Designing a minibinder against a bacterial methylated-DNA--protein-cysteine methyltransferase

The target is a bacterial methylated-DNA--protein-cysteine methyltransferase, or one domain of it, from a family known for repairing alkylated DNA. The site spans helices and loops where arginines and lysines alternate with small alanines and glycines. All structures and outcomes here are computed, and none has been measured.

Target sequence: MRFADKVRRVVSRIPKGKTMTYKEVAARAGNPKAARAVGAIMRANRDPKTVPCHRVVRSDGALGGYSRGGKAVKKRLLTKEGALR

Starting binder, 91 residues: SEIEELLDKVKKAKMNPEEIIDAVLQFFIDNGLIDKEFAEKISKAAKKKIKDPEKMQKELIEIMKEAKDDGDLLNRLLDLMFSEEEFDDLQ

This is the structural model for those sequences.
């Protein structure tokens, strides 16, 4: 199974109201050093309903990017879901 | 593997580093790892950083040989070309 498929599978299982870091996703997808690749794969995601890439955040507390309207939209989505206060 | 096939093409065509970067980025687009807009940002930024084409060519070929899969290759390319700050600025 390709790494990108493993990444999408990991992210698809993040519940509403929860988040995971890019580093954690990379580790669960089988390559703990590949957080940058996870970021690129999330940026390319075209199915946010199945793969909720807005729930993937940086380990330093920053949100990271979001291709579907930027950080402001990502923050709004996470706040609505109860994952961010 | 798909990476071995790509590497064969790179070697047979005697691609320069810029051509290799573009071929690998297109491979990532085709595999759904990056979108076209991000690929263009990566290509432009990476090409500006090439100071020694022969050294860069060898380094690009080496990461293609070492990569276990397409995601690993993407990670190795990004680590080769960009610092953490530079990559953050591309996004």
């Amino acid at each position: 199974m390709r790494f990108a498929d493993k990444v999408r599978r990991v992210v698809s299982r993040i519940p509403k109201g929860k988040t995971m870091t890019y580093k954690e996703v990379a580790a669960r997808a089988g390559n703990p050093k590949a957080a940058r690749a996870v970021g690129a794969i999330m940026r390319a995601n075209r199915d946010p309903k199945t793969v909720p890439c807005h729930r993937v955040v940086r380990s330093d507390g920053a949100l990271g990017g979001y291709s579907r309207g930027g950080k402001a939209v990502k923050k709004r989505l996470l706040t609505k879901e109860g994952a961010l206060r | 593997s798909e990476i071995e096939e790509l590497l064969d093409k790179v070697k047979k065509a005697k691609m320069n580093p810029e051509e290799i970067i573009d071929a690998v980025l297109q491979f990532f687009i085709d595999n759904g790892l990056i979108d076209k807009e991000f690929a263009e940002k990566i290509s432009k930024a990476a090409k500006k950083k090439i100071k020694d084409p022969e050294k860069m060519q060898k380094e690009l070929i080496e990461i293609m040989k070492e990569a276990k899969d397409d995601g690993d290759l993407l990670n190795r390319l990004l680590d080769l070309m960009f610092s953490e700050e530079e990559f953050d600025d591309l996004q």

Each trial mutates the best binder so far, called the incumbent, and is compared with it.

Trial 1. Binder Leu33 lies against target Ala4 and Ile41, sharing a backbone hydrogen bond with the latter, while Glu84 only grazes target Arg36. Judge Leu33Glu + Glu84Asp: does predicted binding drop?

Result: No, it climbs, and this variant becomes the incumbent. Glu33 keeps only the Ala4 contact, but Asp84 forms a salt bridge with Arg36. Binder Asp70 also pairs with target Arg2, and binder Asn75 gains hydrogen bonds to the target backbone. These additions probably outweigh the loss.

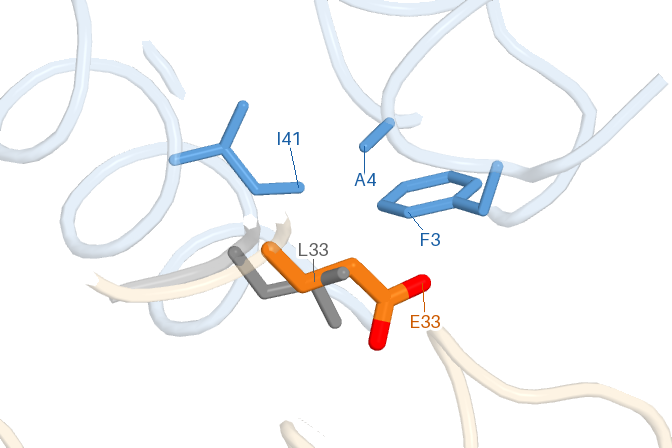
Leu33Glu near target Phe3, Ala4 and Ile41, with the old side chain gray, the new one orange and target residues blue. In every panel, a dashed line is a polar contact in that particular model; the text counts only contacts that most of the models share.

Trial 2. Binder Leu78 rests against target Arg36 and hydrogen-bonds to it through the backbone, while Asp88 pairs with target Arg58. Does Leu78Arg + Asp88His do anything to predicted binding?

Result: Yes, it weakens it sharply, and no reliable pose emerges. Placing a positive charge beside one arginine and removing an acid from another are both plausible causes.

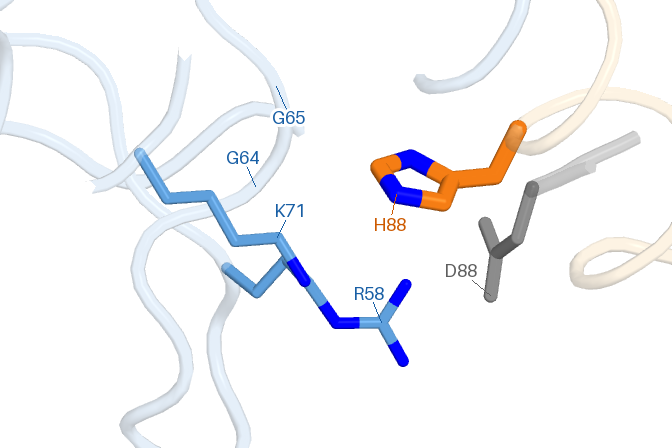
Asp88His overlaid on the earlier pose, near target Arg58, Gly64, Gly65 and Lys71.

Trial 3. Binder Asp35 pairs with target Arg43 and touches target Ala44, whereas Phe28 and Lys51 make no lasting contact. Is predicted binding preserved, improved or reduced following Phe28Leu + Asp35Asn + Lys51Glu?

Result: Reduced. Asn35 trades the salt bridge for a hydrogen bond to Ala44's backbone, and binder Glu37 switches from Arg43 to target Arg46. The other new residues remain off the interface, so the contacts cannot assign blame.

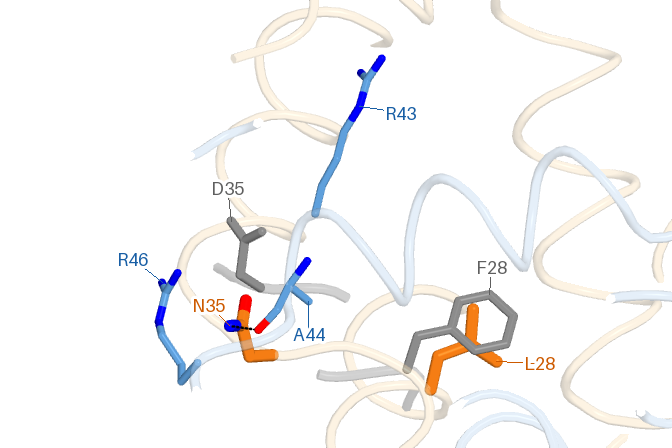
Asp35Asn and Phe28Leu, with target Arg43, Ala44 and Arg46.

Trial 4. Binder Asn31 hydrogen-bonds to target Arg2, Asp69 brushes the target's own Asn31, and Asp79 pairs with target Arg36. If you tried Asn31Gln + Asp69Tyr + Asp79Glu, what outcome would you anticipate?

Result: A steep predicted decline, with no dependable pose. Two mutations keep their chemistry but add length, which may disturb the fit, though the bulky tyrosine could equally be responsible.

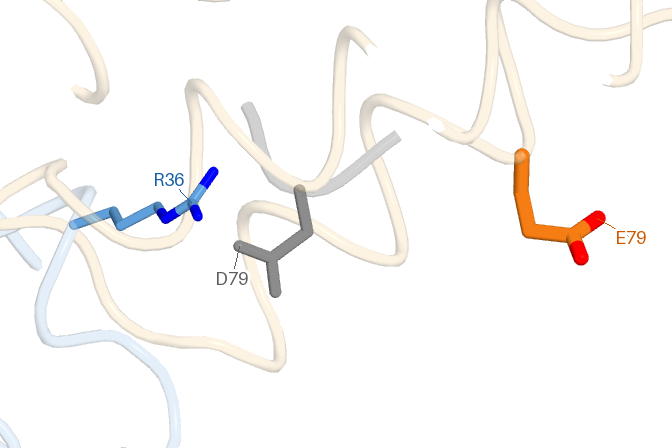
Asp79Glu overlaid on the earlier pose, beside target Arg36.

Trial 5. Binder Leu74 touches target Ala37, while Asn75 sits against target Ala34 and hydrogen-bonds to the backbone of target Lys33, Arg36 and Ala37. Briefly: Leu74Phe + Asn75Tyr and binding?

Result: Impairs it severely in the prediction. Phe74 additionally reaches target Ala40, but Tyr75 merely leans on Lys33, and binder Asp79 and Phe82 lose their bonds to Arg36. A small amide can satisfy exposed backbone at close range, which a large ring probably cannot.

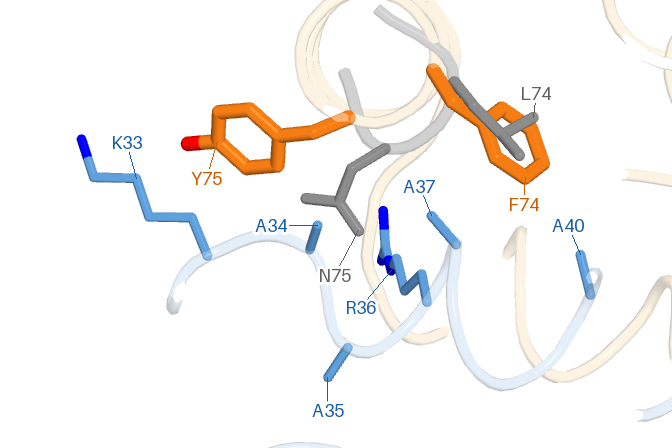
Asn75Tyr and Leu74Phe, with target Lys33 through Ala37 and Ala40.

Trial 6. Binder Leu78 and Asp84 both hold target Arg36, the first by packing and a backbone hydrogen bond, the second by a salt bridge. Judge Leu78Tyr + Asp84Trp: does predicted binding drop?

Result: Yes, it drops a long way. Both rings touch Arg36, and Trp84 reaches target Ala35, but both polar links vanish, as do binder Asn75's bonds to target Arg36 and Ala37. Aromatic bulk seems a poor substitute for them.

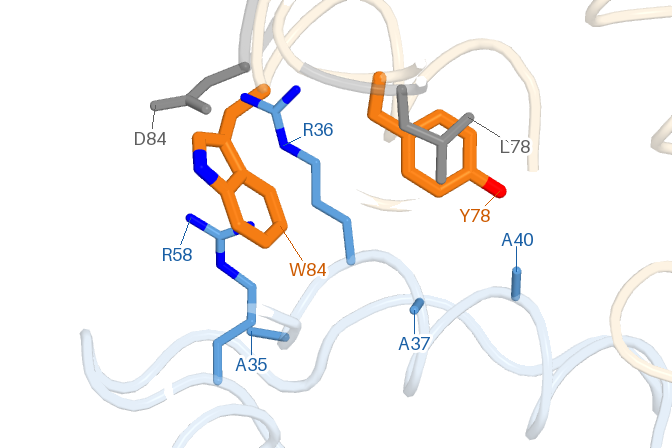
Leu78Tyr and Asp84Trp, with target Ala35, Arg36, Ala37, Ala40 and Arg58.

Trial 7. Binder Glu33 contacts target Ala4, and Asp69 lightly touches target Asn31. Does Glu33Arg + Asp69Ser do anything to predicted binding?

Result: Yes, it weakens it greatly, leaving the pose uncertain. Two acids are removed and an arginine arrives near target Arg2 and Arg8, so charge repulsion is a reasonable guess.

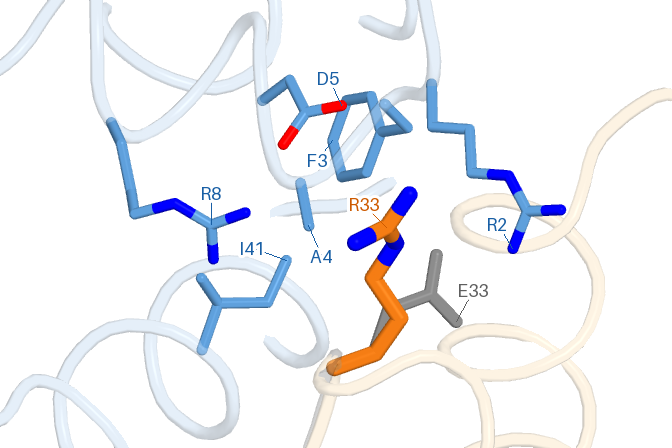
Glu33Arg, with target Arg2, Phe3, Ala4, Asp5, Arg8 and Ile41.

Trial 8. Binder Leu74 meets target Ala37, and Leu78 lies along target Arg36. Is predicted binding preserved, improved or reduced following Leu74Phe + Leu78Met?

Result: Reduced. Met78 keeps the leucine's contacts, and Phe74 spreads onto target Arg36 and Ala40. However, binder Asn75 and Phe82 lose hydrogen bonds to Arg36, and binder Asp70 loses its salt bridge to target Arg2. The ring may be nudging its neighbours out of place.

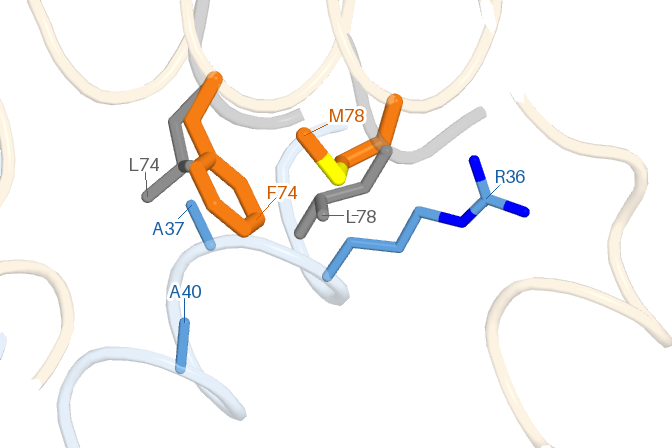
Leu74Phe and Leu78Met, with target Arg36, Ala37 and Ala40.

Trial 9. Binder Glu37 pairs with target Arg43, Leu74 touches target Ala37, and Gln91 skims target Gly39 and Arg43. If you tried Glu37Leu + Leu74Tyr + Gln91His, what would you anticipate?

Result: A large predicted decline, without a trustworthy pose. Another ring at 74 is suspect, but so is losing the acid at 37.

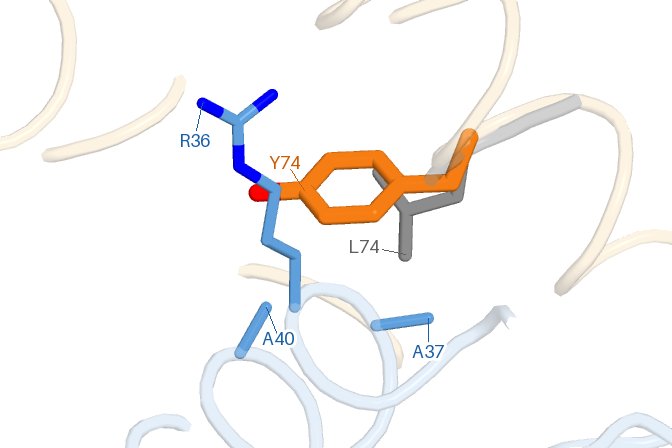
Leu74Tyr, with target Arg36, Ala37 and Ala40.

Trial 10. Binder Asp35 and Asp79 form salt bridges with target Arg43 and Arg36 respectively. Briefly: Asp35Asn + Asp79Leu and binding?

Result: Improves it in the prediction, and both mutations enter the incumbent. Asn35 hydrogen-bonds to the backbone of target Ala44, Leu79 settles against Arg36, and binder Ile34, Leu74 and Asn75 gain packing. Leucine may suit the arginine's hydrocarbon stem while binder Asp84 handles its charge. Asp35Asn also appeared in the weaker trial 3, so its accompanying mutations evidently matter.

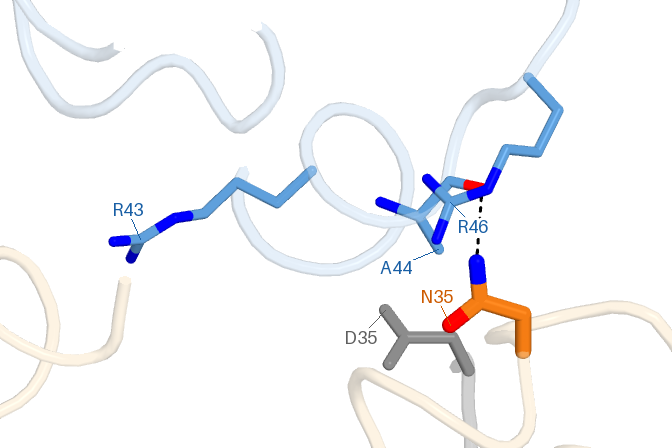
Asp35Asn, with target Arg43, Ala44 and Arg46.

Trial 11. Binder Leu79 now lies against target Arg36, which Ser83 only brushes. Judge Leu79Ile + Ser83Ala: does predicted binding drop?

Result: Yes, it drops steeply, and no pose is well supported. Isoleucine branches closer to the backbone than leucine and may fit this helix position poorly, although losing the serine hydroxyl could also matter.

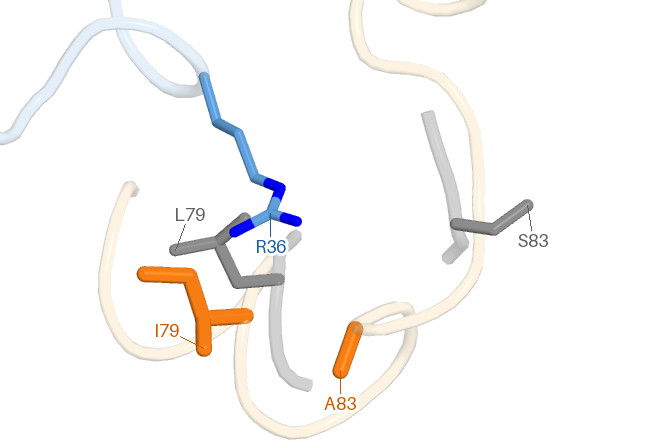
Leu79Ile and Ser83Ala, beside target Arg36.

Trial 12. Binder Ile34 covers target Ala40 and Ala44, and Gln91 makes glancing contact with target Arg43, Tyr66 and Ser67. Does Ile34Leu + Gln91Arg do anything to predicted binding?

Result: Not really, it is about neutral, and the incumbent stays. Leu34 retains Ala40 but not Ala44, and Arg91 just grazes Arg43. The chain end is probably loose enough to tolerate a positive charge.

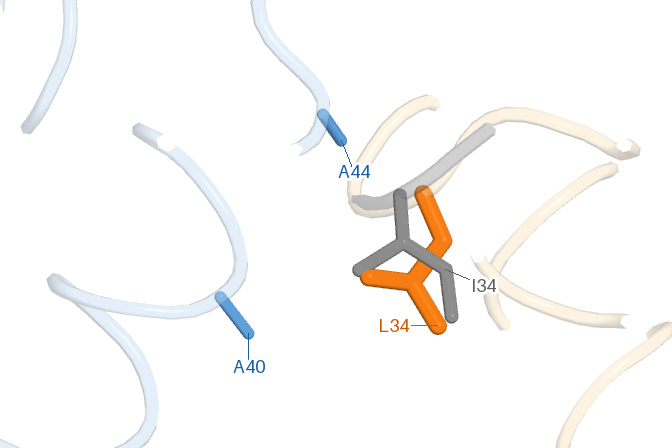
Ile34Leu, with target Ala40 and Ala44.

Trial 13. Binder Glu33 touches target Ala4, and Asp84 pairs with target Arg36. Is predicted binding preserved, improved or reduced following Glu33Leu + Asp84Asn?

Result: Reduced. Leu33 still meets Ala4, while Asn84 offers Arg36 a hydrogen bond in place of the salt bridge. Binder Asn31 also leaves target Arg2. The missing charge at 84 is a likely cause, though it is not tested alone.

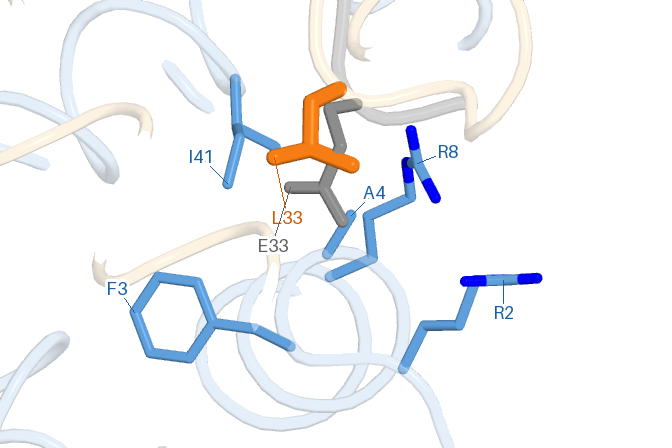
Glu33Leu, with target Arg2, Phe3, Ala4, Arg8 and Ile41.

Trial 14. Binder Phe28 has no stable target contact, Glu33 touches target Ala4, and Gly71 skims target Phe3, Ala34 and Ala37. If you tried Phe28Asn + Glu33Asn + Gly71Ser, what would you anticipate?

Result: A predicted improvement, and all three mutations are carried forward. Ser71 nestles against Phe3, Asn33 makes only faint contacts, and Asn28 stays off the interface. Binder Asp88 gains contact with target Gly64 and binder Asp89 pairs with target Lys71, while binder Leu74 loses its packing. Serine may fill a small gap, but the credit cannot be divided.

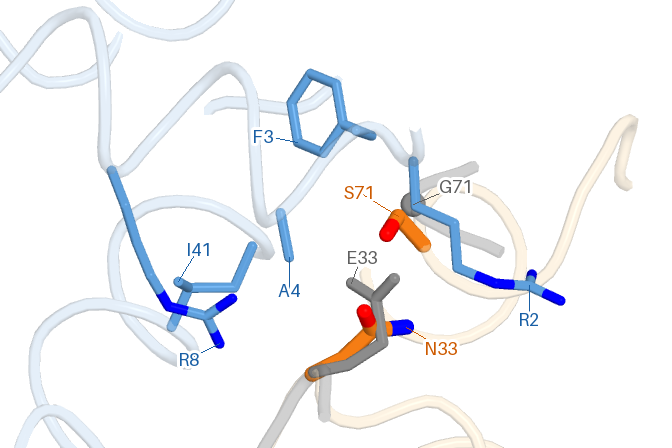
Glu33Asn and Gly71Ser, with target Arg2, Phe3, Ala4, Arg8 and Ile41.

Trial 15. Binder Asn35 hydrogen-bonds to the backbone of target Ala44, and Asn75 to that of target Lys33, Arg36 and Ala37. Briefly: Asn35Asp + Asn75Asp and binding?

Result: Impairs it heavily in the prediction. The bonds to Ala44 and Lys33 disappear, while those to Arg36 and Ala37 survive. Aspartate can accept hydrogen bonds but lacks asparagine's donor group, so it probably leaves target carbonyls unsatisfied.

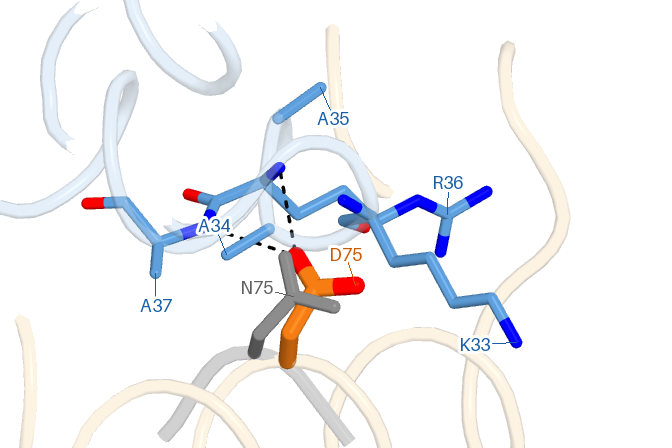
Asn75Asp, with target Lys33 through Ala37.

Trial 16. Binder Leu79 rests on target Arg36, and Phe82 hydrogen-bonds to that arginine through its backbone. Judge Leu79Ile + Phe82Tyr: does predicted binding drop?

Result: Yes, it drops markedly. Both contacts persist, so they do not explain the result, though binder Asn31, Gly32 and Ile34 lose contacts farther away. Isoleucine at 79 has now accompanied two large declines, each time with a second mutation.

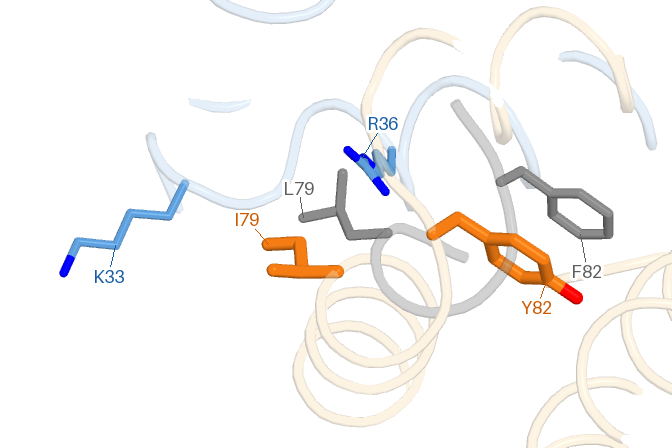
Leu79Ile and Phe82Tyr, with target Lys33 and Arg36.

Trial 17. Binder Phe38 lies against target Ala40 and Arg43, and Glu85 grazes target Arg58. Phe87 covers target Arg36, Gly39 and Ala40, with a backbone hydrogen bond to Arg43. Does Phe38Leu + Glu85Asp + Phe87His do anything to predicted binding?

Result: Yes, it weakens it greatly. Leu38 keeps both partners and Asp85 drifts out of contact, while His87 retains only Arg36. The smaller, more polar ring probably covers the flat glycine and alanine patch less well.

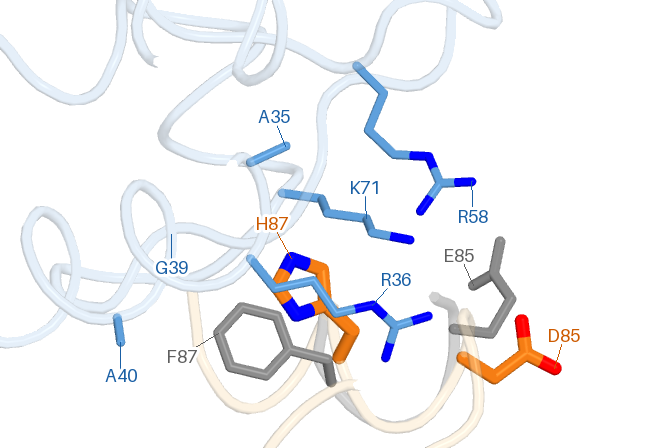
Phe87His and Glu85Asp, with target Ala35, Arg36, Gly39, Ala40, Arg58 and Lys71.

Trial 18. Binder Asp72 brushes target Asn31, and Asp88 pairs with target Arg58 while touching target Gly64. Is predicted binding preserved, improved or reduced following Asp72Asn + Asp88Glu?

Result: Reduced, by a wide margin. Asn72 remains peripheral, and Glu88 keeps the salt bridge but leaves Gly64. Binder Ile34 loses its packing against target Ala44, and binder Asn35 its hydrogen bond there. The longer acid may shift the binder, although the charge lost at 72 could contribute.

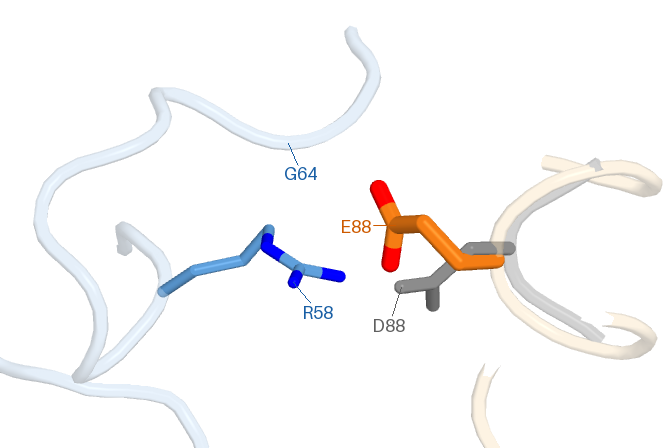
Asp88Glu, with the earlier binder overlaid on the new pose, near target Arg58 and Gly64.

The best design overall comes from trial 14 and carries Phe28Asn + Leu33Asn + Asp35Asn + Gly71Ser + Asp79Leu + Glu84Asp. It is predicted to bind far better than the starting binder, with a confidently modelled interface.

Final sequence: SEIEELLDKVKKAKMNPEEIIDAVLQFNIDNGNINKEFAEKISKAAKKKIKDPEKMQKELIEIMKEAKDDSDLLNRLLLLMFSDEEFDDLQ

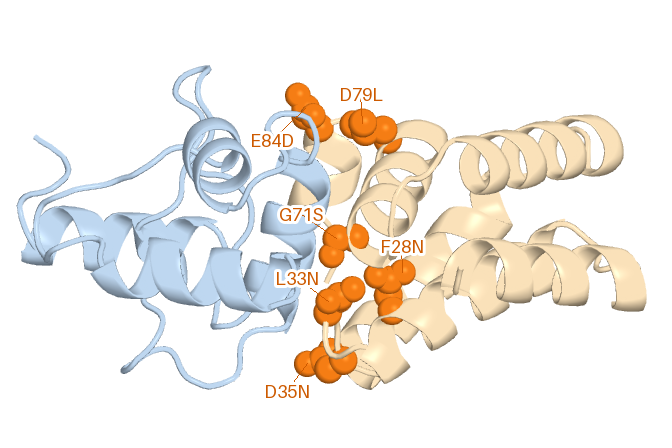
The final complex, with the target pale blue, the binder pale orange and side chains that differ from the start as orange spheres.

The predictions favor a binder built around target Arg36, with binder Leu78, Leu79 and Phe87 against it, Asp84 meeting its charge and Phe82 contributing a backbone hydrogen bond. They favor asparagine at binder positions 75 and 35 to engage the target backbone, and hydrophobic cover for target Gly39, Ala40 and Ala44 from binder Phe87, Phe38 and Ile34, where leucine also seems tolerated at 34. Binder Ser71 adds a compact contact with target Phe3. Around this centre, binder acids meet target bases: Glu2 and Asp70 with Arg2, Glu37 with Arg46, Asp88 with Arg58, and Asp89 with Lys71.

Because every trial combines mutations, the cautions are inferences. The predictions disfavor aromatic rings at binder positions 74, 75, 78 and 84, arginine at 33 or 78, isoleucine at 79, histidine at 87, and replacing Asn75, Asp84 or Asp88. Even on this positively charged surface, they favor acids only where length and placement suit, with neutral amides reserved for the target's exposed backbone.